Target, archease from Candidatus Woesearchaeota archaeon (possibly one domain of it): MPYKYIEGLTTADVAFEAKGKTLNELFESAALALFDIMAEPKKVSKKIKKTFSIEKDNLEELMYNFLDEILFFKDSESMVFNSCKVNVKKIEKLKLEATLFGDKVNHKKQELKVDPKAVTMHKFEVKKEKDSYKARVIIDI
Binder, the 64-residue minibinder used as the starting design: QPRTKAEIQADMAELFAILMRYMSQLYELEDRGLTDSPEYRRIDRKFQAVFAEYKALRRELARV

Predicted structure:
Amino acid sequence: MPYKYIEGLTTADVAFEAKGKTLNELFESAALALFDIMAEPKKVSKKIKKTFSIEKDNLEELMYNFLDEILFFKDSESMVFNSCKVNVKKIEKLKLEATLFGDKVNHKKQELKVDPKAVTMHKFEVKKEKDSYKARVIIDI
Amino acid sequence: QPRTKAEIQADMAELFAILMRYMSQLYELEDRGLTDSPEYRRIDRKFQAVFAEYKALRRELARV
Repeated sequence: MPYKYIEGLTTADVAFEAKGKTLNELFESAALALFDIMAEPKKVSKKIKKTFSIEKDNLEELMYNFLDEILFFKDSESMVFNSCKVNVKKIEKLKLEATLFGDKVNHKKQELKVDPKAVTMHKFEVKKEKDSYKARVIIDI
Repeated sequence: QPRTKAEIQADMAELFAILMRYMSQLYELEDRGLTDSPEYRRIDRKFQAVFAEYKALRRELARV
């Protein structure tokens, strides 16, 4: 499973753990977890794409800002999403390029869930393990 | 003098490290049941002040 929700970690927020064998997969998994909070992915059309890039010195700051940018597009473009493509390269800094795929919010066609308020730093963690990467994230809803 | 993109990112990285340290201290106090303590409130106020600065730098970065 690319991500799972963590029950009992918080009382007022949603927590998830994402994993991937590569950084690309880790970031895509974390994005999918965030998308699934907002709407049922199977009911979101892939009509609109948004592309952005972020450079940071470390994985935790990169992950924090990546997820926060998704929330920015959700609000500024009135969108929900069903998938993304991420490329992470390390030259001197970690450079992430991402494309988000989704559609404008449409209550008649989509199964909307929760409108997340913020990515929190509460218990925020990104780790490299032997064969994979993991991220723990709490979203303020 | 306006800051360069690289200067803003360096400042943000430093503030992010500070925020993570404050959050770790807040976690320790929460684990001890001390969320109503003066120490918790003091660290939380510092966290909020630094976080506001971090967000301001991110807005500045978007304009460069």

Archease is best known as a partner protein of the RNA ligase RtcB. The structures and the binding outcomes described here were all computed, none was measured, and whether any of these designs truly binds is unknown.

The site on the target combines a helix, carrying E60, E61, Y64, N65 and D68, with the end of a strand at E55 and K56 and with loops that contribute D57, N58, K93, M121, H122, K123 and F124. It is thus a mixed surface: acidic along much of the helix, greasy at Y64, M121 and F124, and basic at K123.

The starting binder met it with two helices. On helix 1, binder F16 packed against E60, E61, Y64 and M121, while L19, M20, M23 and Y27 ran along the 121-124 loop, and Q9 hydrogen-bonded to the backbone of E55. On helix 2, F47 and F51 covered M121, with F51 also touching Y64. Y54 hydrogen-bonded to E61 and N65, and R58 paired with D68 and hydrogen-bonded to N65.

## Variant 1: E30->V/F47->A

E30->V/F47->A was predicted to be unfavorable for binding, so the starting design remained the best design so far. E30, late in helix 1, had made only marginal contact with target H122, and V30 made none. F47, on helix 2, had packed against M121, and A47 no longer reached it. F51 also lost its packing on M121, although A13 gained contact with D57. The likeliest reason is the loss of nonpolar cover over M121, but the two substitutions were not separated.

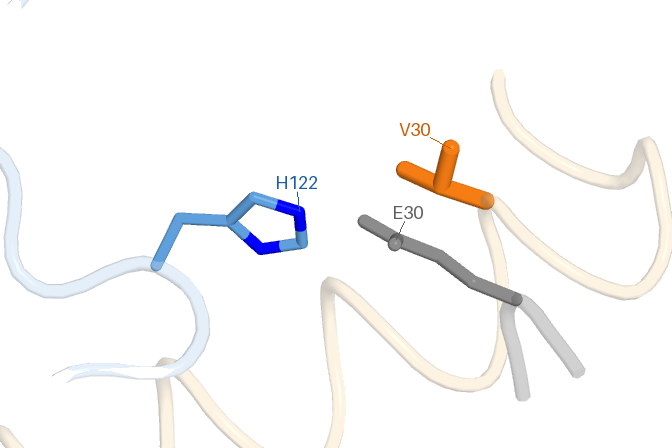
E30->V beside target H122, with the old side chain in gray, the new one in orange and the target's residues in blue. In every panel, a dashed line is a polar contact in that particular model; the text follows the consensus of the predictions, so the two can differ.

## Variant 2: A13->N

Affinity annotation for A13->N, as predicted: a large decline from the best design so far, which stayed as it was. Position 13 lies on helix 1, facing D57 and E61. Alanine had only brushed these residues, and asparagine did little more, adding a light touch on N58. Farther away, R58 lost its hydrogen bond to N65 and gained a salt bridge with E69. These modest shifts do not explain so large a drop.

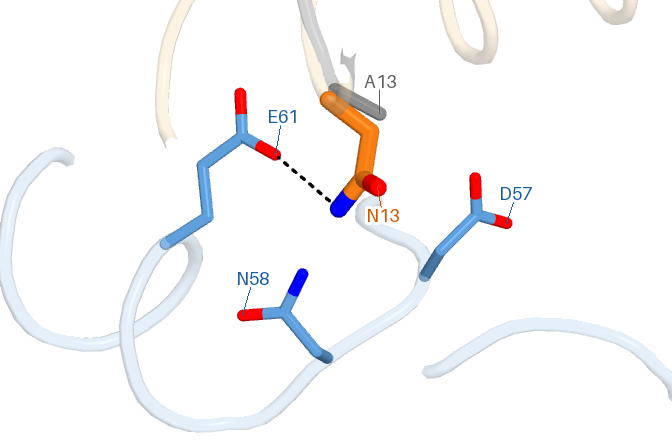
A13->N beside target D57, N58 and E61.

## Variant 3: F51->A

Predicted binding to the target was examined for F51->A, and the result was a loss relative to the best design so far; the starting design was kept. F51 sits on helix 2, where its ring had packed on both Y64 and M121. A51 made no lasting contact with either. Since this was a single substitution, the loss can be tied to position 51, probably because alanine is too small to fill the space the ring had occupied.

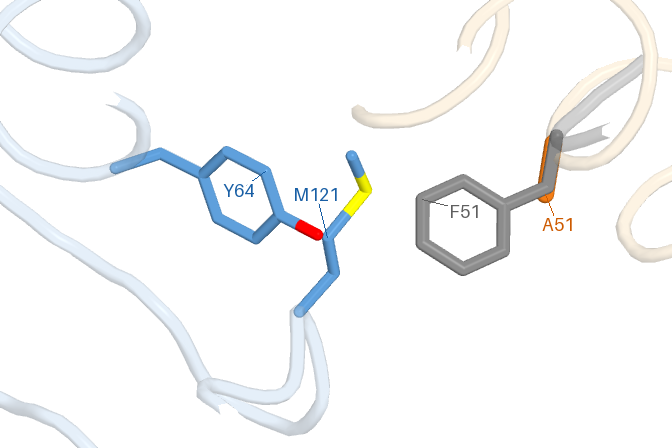
F51->A beside target Y64 and M121.

## Variant 4: A13->Y/L19->Y

The variant A13->Y/L19->Y behaved, in prediction, as a badly compromised binder, and the starting design was carried on. Both positions are on helix 1: A13 had lightly touched D57 and E61, and L19 had packed on M121. The model did not settle on a trustworthy placement for this variant, so its new contacts cannot be read. Two much larger side chains may have been hard to fit into the interface, though which of them mattered more is unknown.

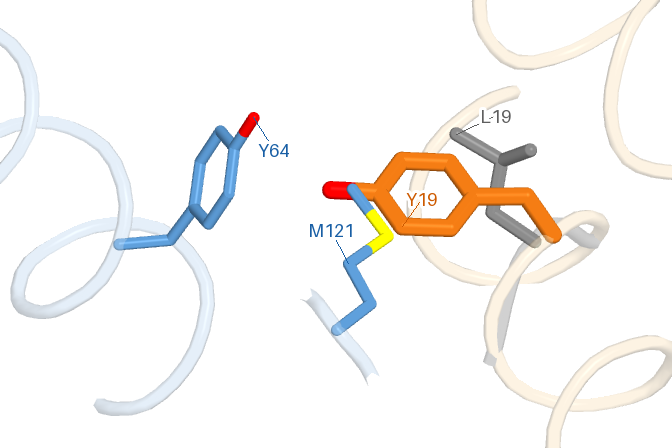
L19->Y laid onto the earlier design's pose, beside target Y64 and M121.

## Variant 5: F51->R

F51->R was predicted to be strongly unfavorable for binding, and the best design so far did not change. The same helix 2 phenylalanine, packed on Y64 and M121, was here exchanged for a long, positively charged side chain. No reliable pose emerged, so arginine's contacts are unknown. A plausible reason is that a charge is poorly suited to a spot that had been filled by nonpolar packing.

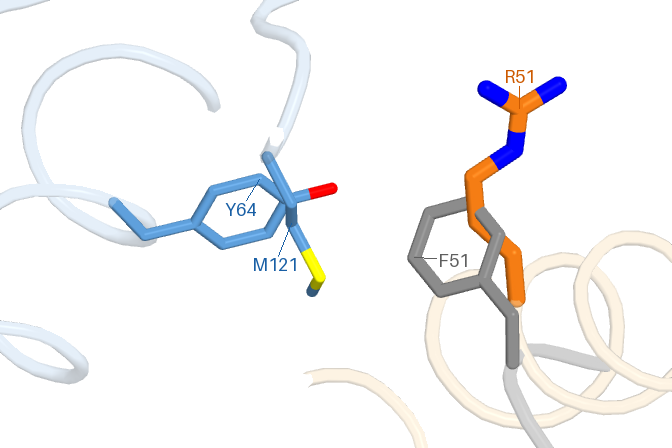
F51->R beside target Y64 and M121.

## Variant 6: E30->D

Affinity annotation for E30->D, as predicted: no real departure from the best design so far, and the substitution was not carried forward. D30 kept the negative charge on a shorter side chain and lost the faint contact with H122. M20, elsewhere on helix 1, gained packing on M121. The contact given up was slight to begin with, which fits the flat outcome.

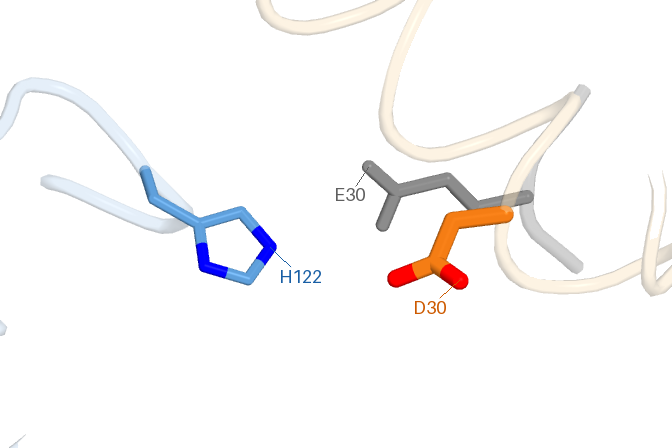
E30->D beside target H122.

## Variant 7: A13->P/Y54->A

Predicted binding was examined for A13->P/Y54->A, and the result was a large loss relative to the best design so far, still the starting design. On helix 2, Y54 had hydrogen-bonded to E61 and N65 and packed on E61; alanine has no polar group in its side chain to replace those bonds. On helix 1, proline replaced A13, and proline tends to disrupt helices. Either change could have been costly, and with no dependable pose the pair cannot be untangled.

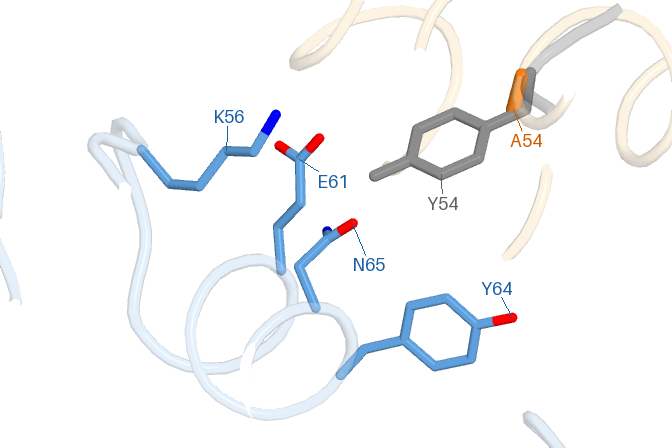
Y54->A laid onto the earlier design's pose, beside target K56, E61, Y64 and N65.

## Variant 8: M23->F

The variant M23->F behaved as a severely compromised binder in the predictions, and the starting design stood. M23, midway along helix 1, had packed on M121 and H122. Phenylalanine is also nonpolar, but it is rigid and aromatic where methionine is flexible. The model gave no placement worth trusting, so a poor fit of the ring against the loop is only a possible reason.

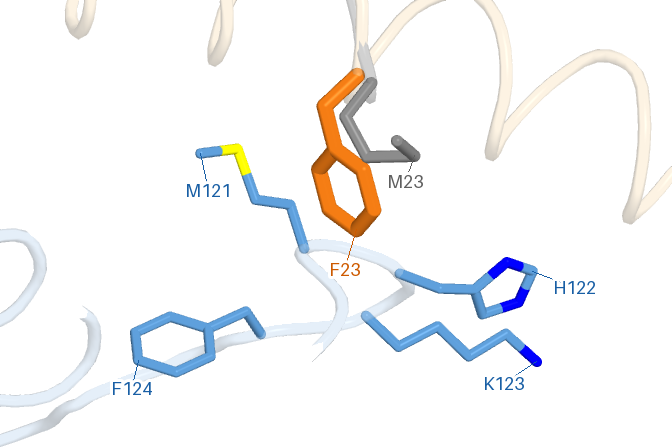
M23->F laid onto the earlier design's pose, beside target M121, H122, K123 and F124.

## Variant 9: M12->T/L19->V

M12->T/L19->V was predicted to be unfavorable for binding, and neither substitution was kept. T12 stayed in light contact with K56 and E61, as M12 had been, and V19 still packed on M121. Y54 gained packing on Y64, but Q9 lost its hydrogen bond to the backbone of E55. That lost bond may account for part of the decline; the direct contacts of the two new side chains show little.

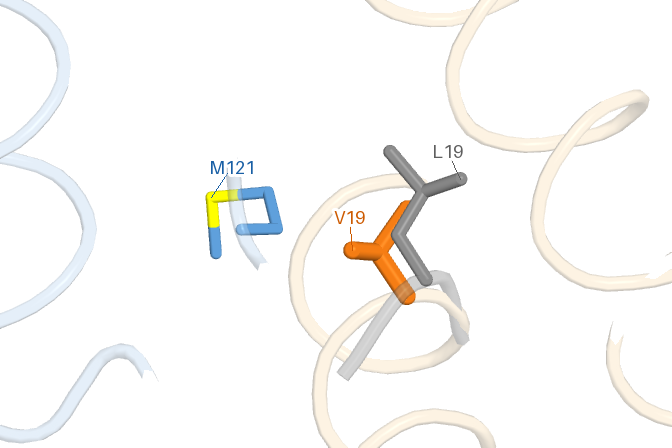
L19->V beside target M121.

## Variant 10: Y54->H

Affinity annotation for Y54->H, as predicted: a large decline from the best design so far, which was retained. Only helix 2 was altered, at the tyrosine that had hydrogen-bonded to E61 and N65. Histidine is polar and aromatic too, but smaller, and may not have reached both partners. The predicted pose was too uncertain to show which contacts survived.

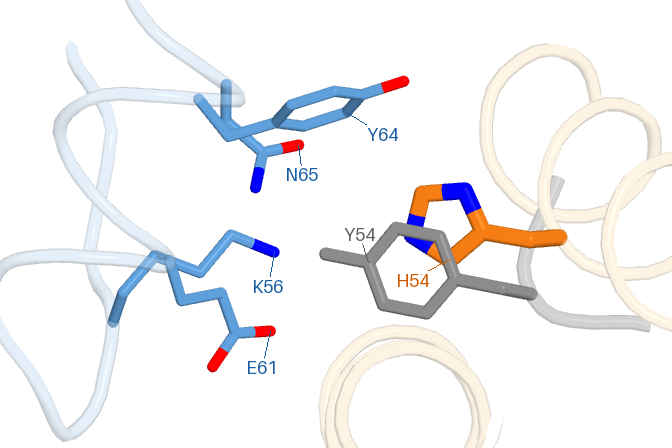
Y54->H beside target K56, E61, Y64 and N65.

## Variant 11: M12->P/Y27->F

Predicted binding was examined for M12->P/Y27->F, and the result was a loss relative to the best design so far, leaving the starting design in place. F27, toward the end of helix 1, packed on H122 as well as K123, where Y27 had packed on K123 alone. P12 kept a light touch on E61 but lost K56, and Q9 again lost its bond to the backbone of E55. The added packing evidently did not make up for the rest, perhaps because proline disturbed the helix near Q9.

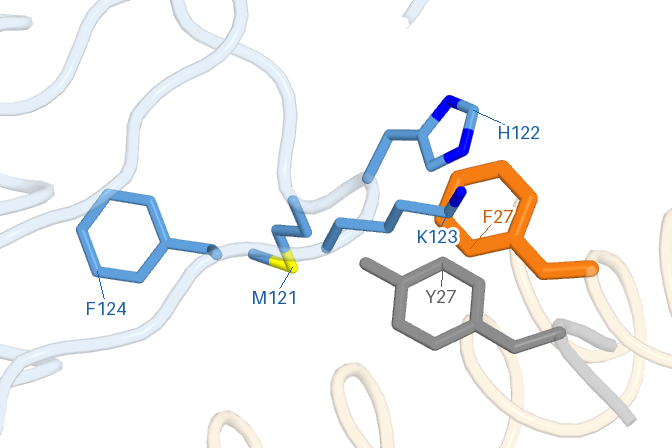
Y27->F beside target M121, H122, K123 and F124.

## Variant 12: M12->L/F47->I

The variant M12->L/F47->I behaved as a strongly compromised binder in prediction, and the starting design was still the one to beat. L12 touched E61 lightly and no longer reached K56. I47, on helix 2, lost the packing on M121 that F47 had provided. Q9 lost its bond to E55, while Y54 gained packing on Y64. Isoleucine is nonpolar but smaller than phenylalanine, which may explain the lost cover; the share owed to each substitution is unknown.

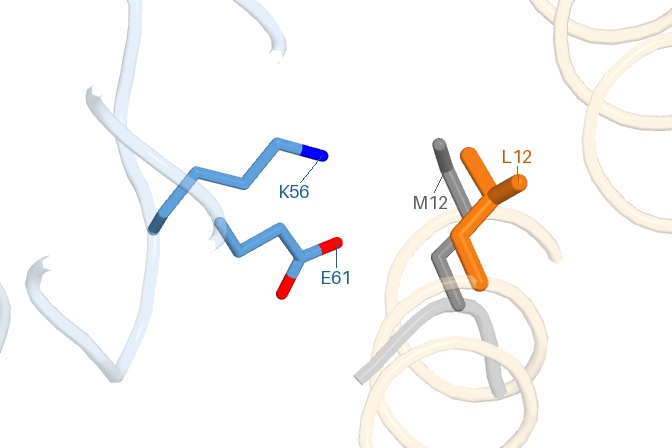
M12->L beside target K56 and E61.

## Variant 13: M23->S

M23->S was predicted to be favorable for binding, a plain gain, and it became the best design so far. Methionine had offered only packing on M121 and H122. Serine hydrogen-bonded to the backbone of both residues while still packing on M121. The probable reason is that a small polar side chain could satisfy the loop's backbone, which methionine could not.

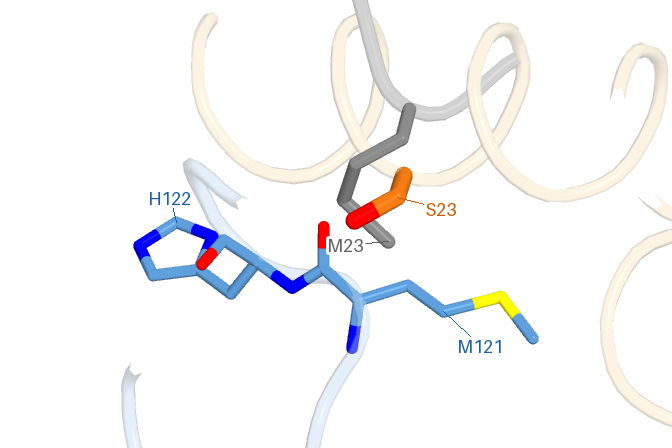
M23->S beside target M121 and H122.

## Variant 14: A13->N/Y27->D

Affinity annotation for A13->N/Y27->D, built on the S23 design, as predicted: a plain improvement over the best design so far, so both substitutions were carried forward. N13 packed on D57 and hydrogen-bonded to E61, where A13 had barely met E61. Y27 had packed on H122 and K123 and hydrogen-bonded to K123; D27 hydrogen-bonded to H122 and to the backbone of K123, and still packed on K123. Binder D31 also formed a salt bridge with K123. Added negative charge beside a lysine is a reasonable explanation. A13->N alone had fared badly in the starting design, so its share here remains open.

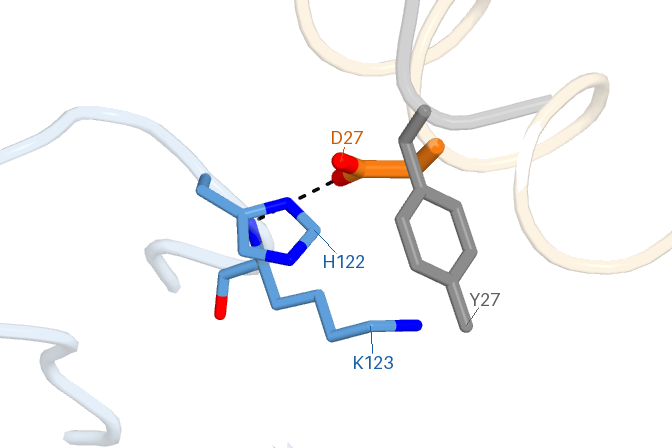
Y27->D beside target H122 and K123.

## Variant 15: D27->H/E30->N

Predicted binding was examined for D27->H/E30->N, and the result was a large loss relative to the best design so far, which kept D27 and E30. H27 held a hydrogen bond to H122 and packed on it, but gave up both contacts with K123. E30 had by now been hydrogen-bonding to H122, and N30 made no steady contact. The salt bridge between D31 and K123 also disappeared. Removing two negative charges near K123 probably contributed.

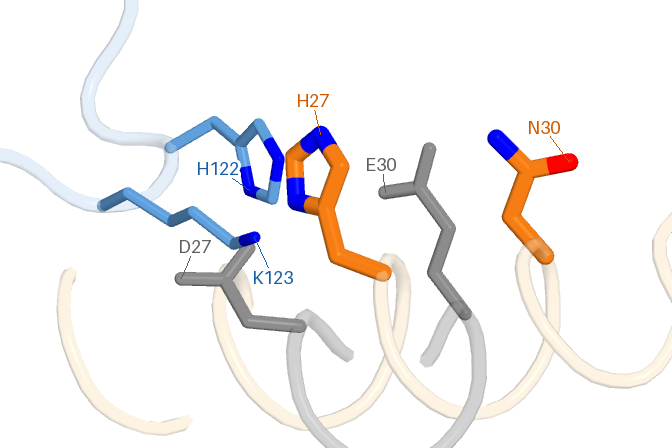
D27->H/E30->N beside target H122 and K123.

## Variant 16: I18->E

The variant I18->E behaved, in prediction, as a binder equivalent to the best design so far, and it was not adopted. I18 is on helix 1 but made no steady contact with the target, and neither did E18. An exchange of a greasy side chain for a charged one with so little effect suggests a position outside the interface.

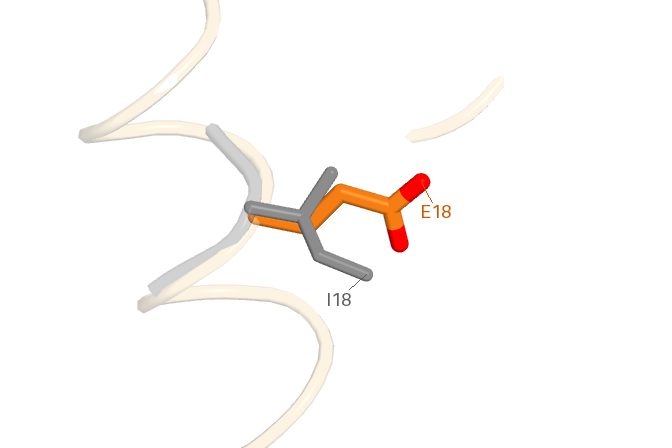
I18->E, with no target residue close enough to be drawn.

## The final design

The overall best was the design from variant 14, which differs from the start by A13->N, M23->S and Y27->D and is predicted to bind far better than it.

Final binder: QPRTKAEIQADMNELFAILMRYSSQLDELEDRGLTDSPEYRRIDRKFQAVFAEYKALRRELARV

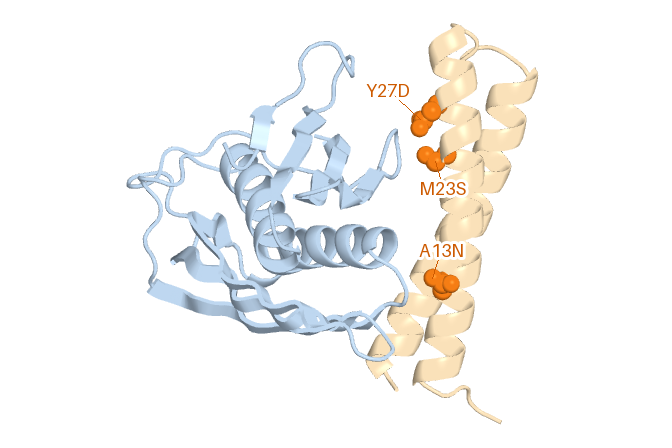
The whole final complex, with the target in pale blue, the binder in pale orange and the side chains that differ from the start as orange spheres.

## What this target wants from a binder

The predictions favor a nonpolar, aromatic patch on helix 2 against Y64 and M121. The evidence is firmest at position 51, where phenylalanine outperformed both alanine and arginine. Position 47 seems to want the same, though its smaller replacements were tried only alongside other changes. Tyrosine is favored at 54, facing E61 and N65, since histidine alone was costly there.

Along the 121-124 loop, the predictions favor small and polar over bulky at position 23: serine, which can bond to the loop's backbone, did better than methionine, and phenylalanine did much worse. Near K123, acidic side chains look best, with aspartate at 27 supported by D31, though position 27 was never tested alone. At position 30, aspartate served about as well as glutamate in the starting design.

Some positions call for caution. Asparagine at 13 was harmful in one setting and part of a gain in another. Every replacement of M12 came with a second change, a decline and the loss of Q9's bond to E55, so leaving M12 alone is the safer choice. L19 is likewise best kept, on evidence that is only suggestive. Above all, avoid trimming or charging the aromatic patch, crowding the loop at 23, or removing negative charge beside K123.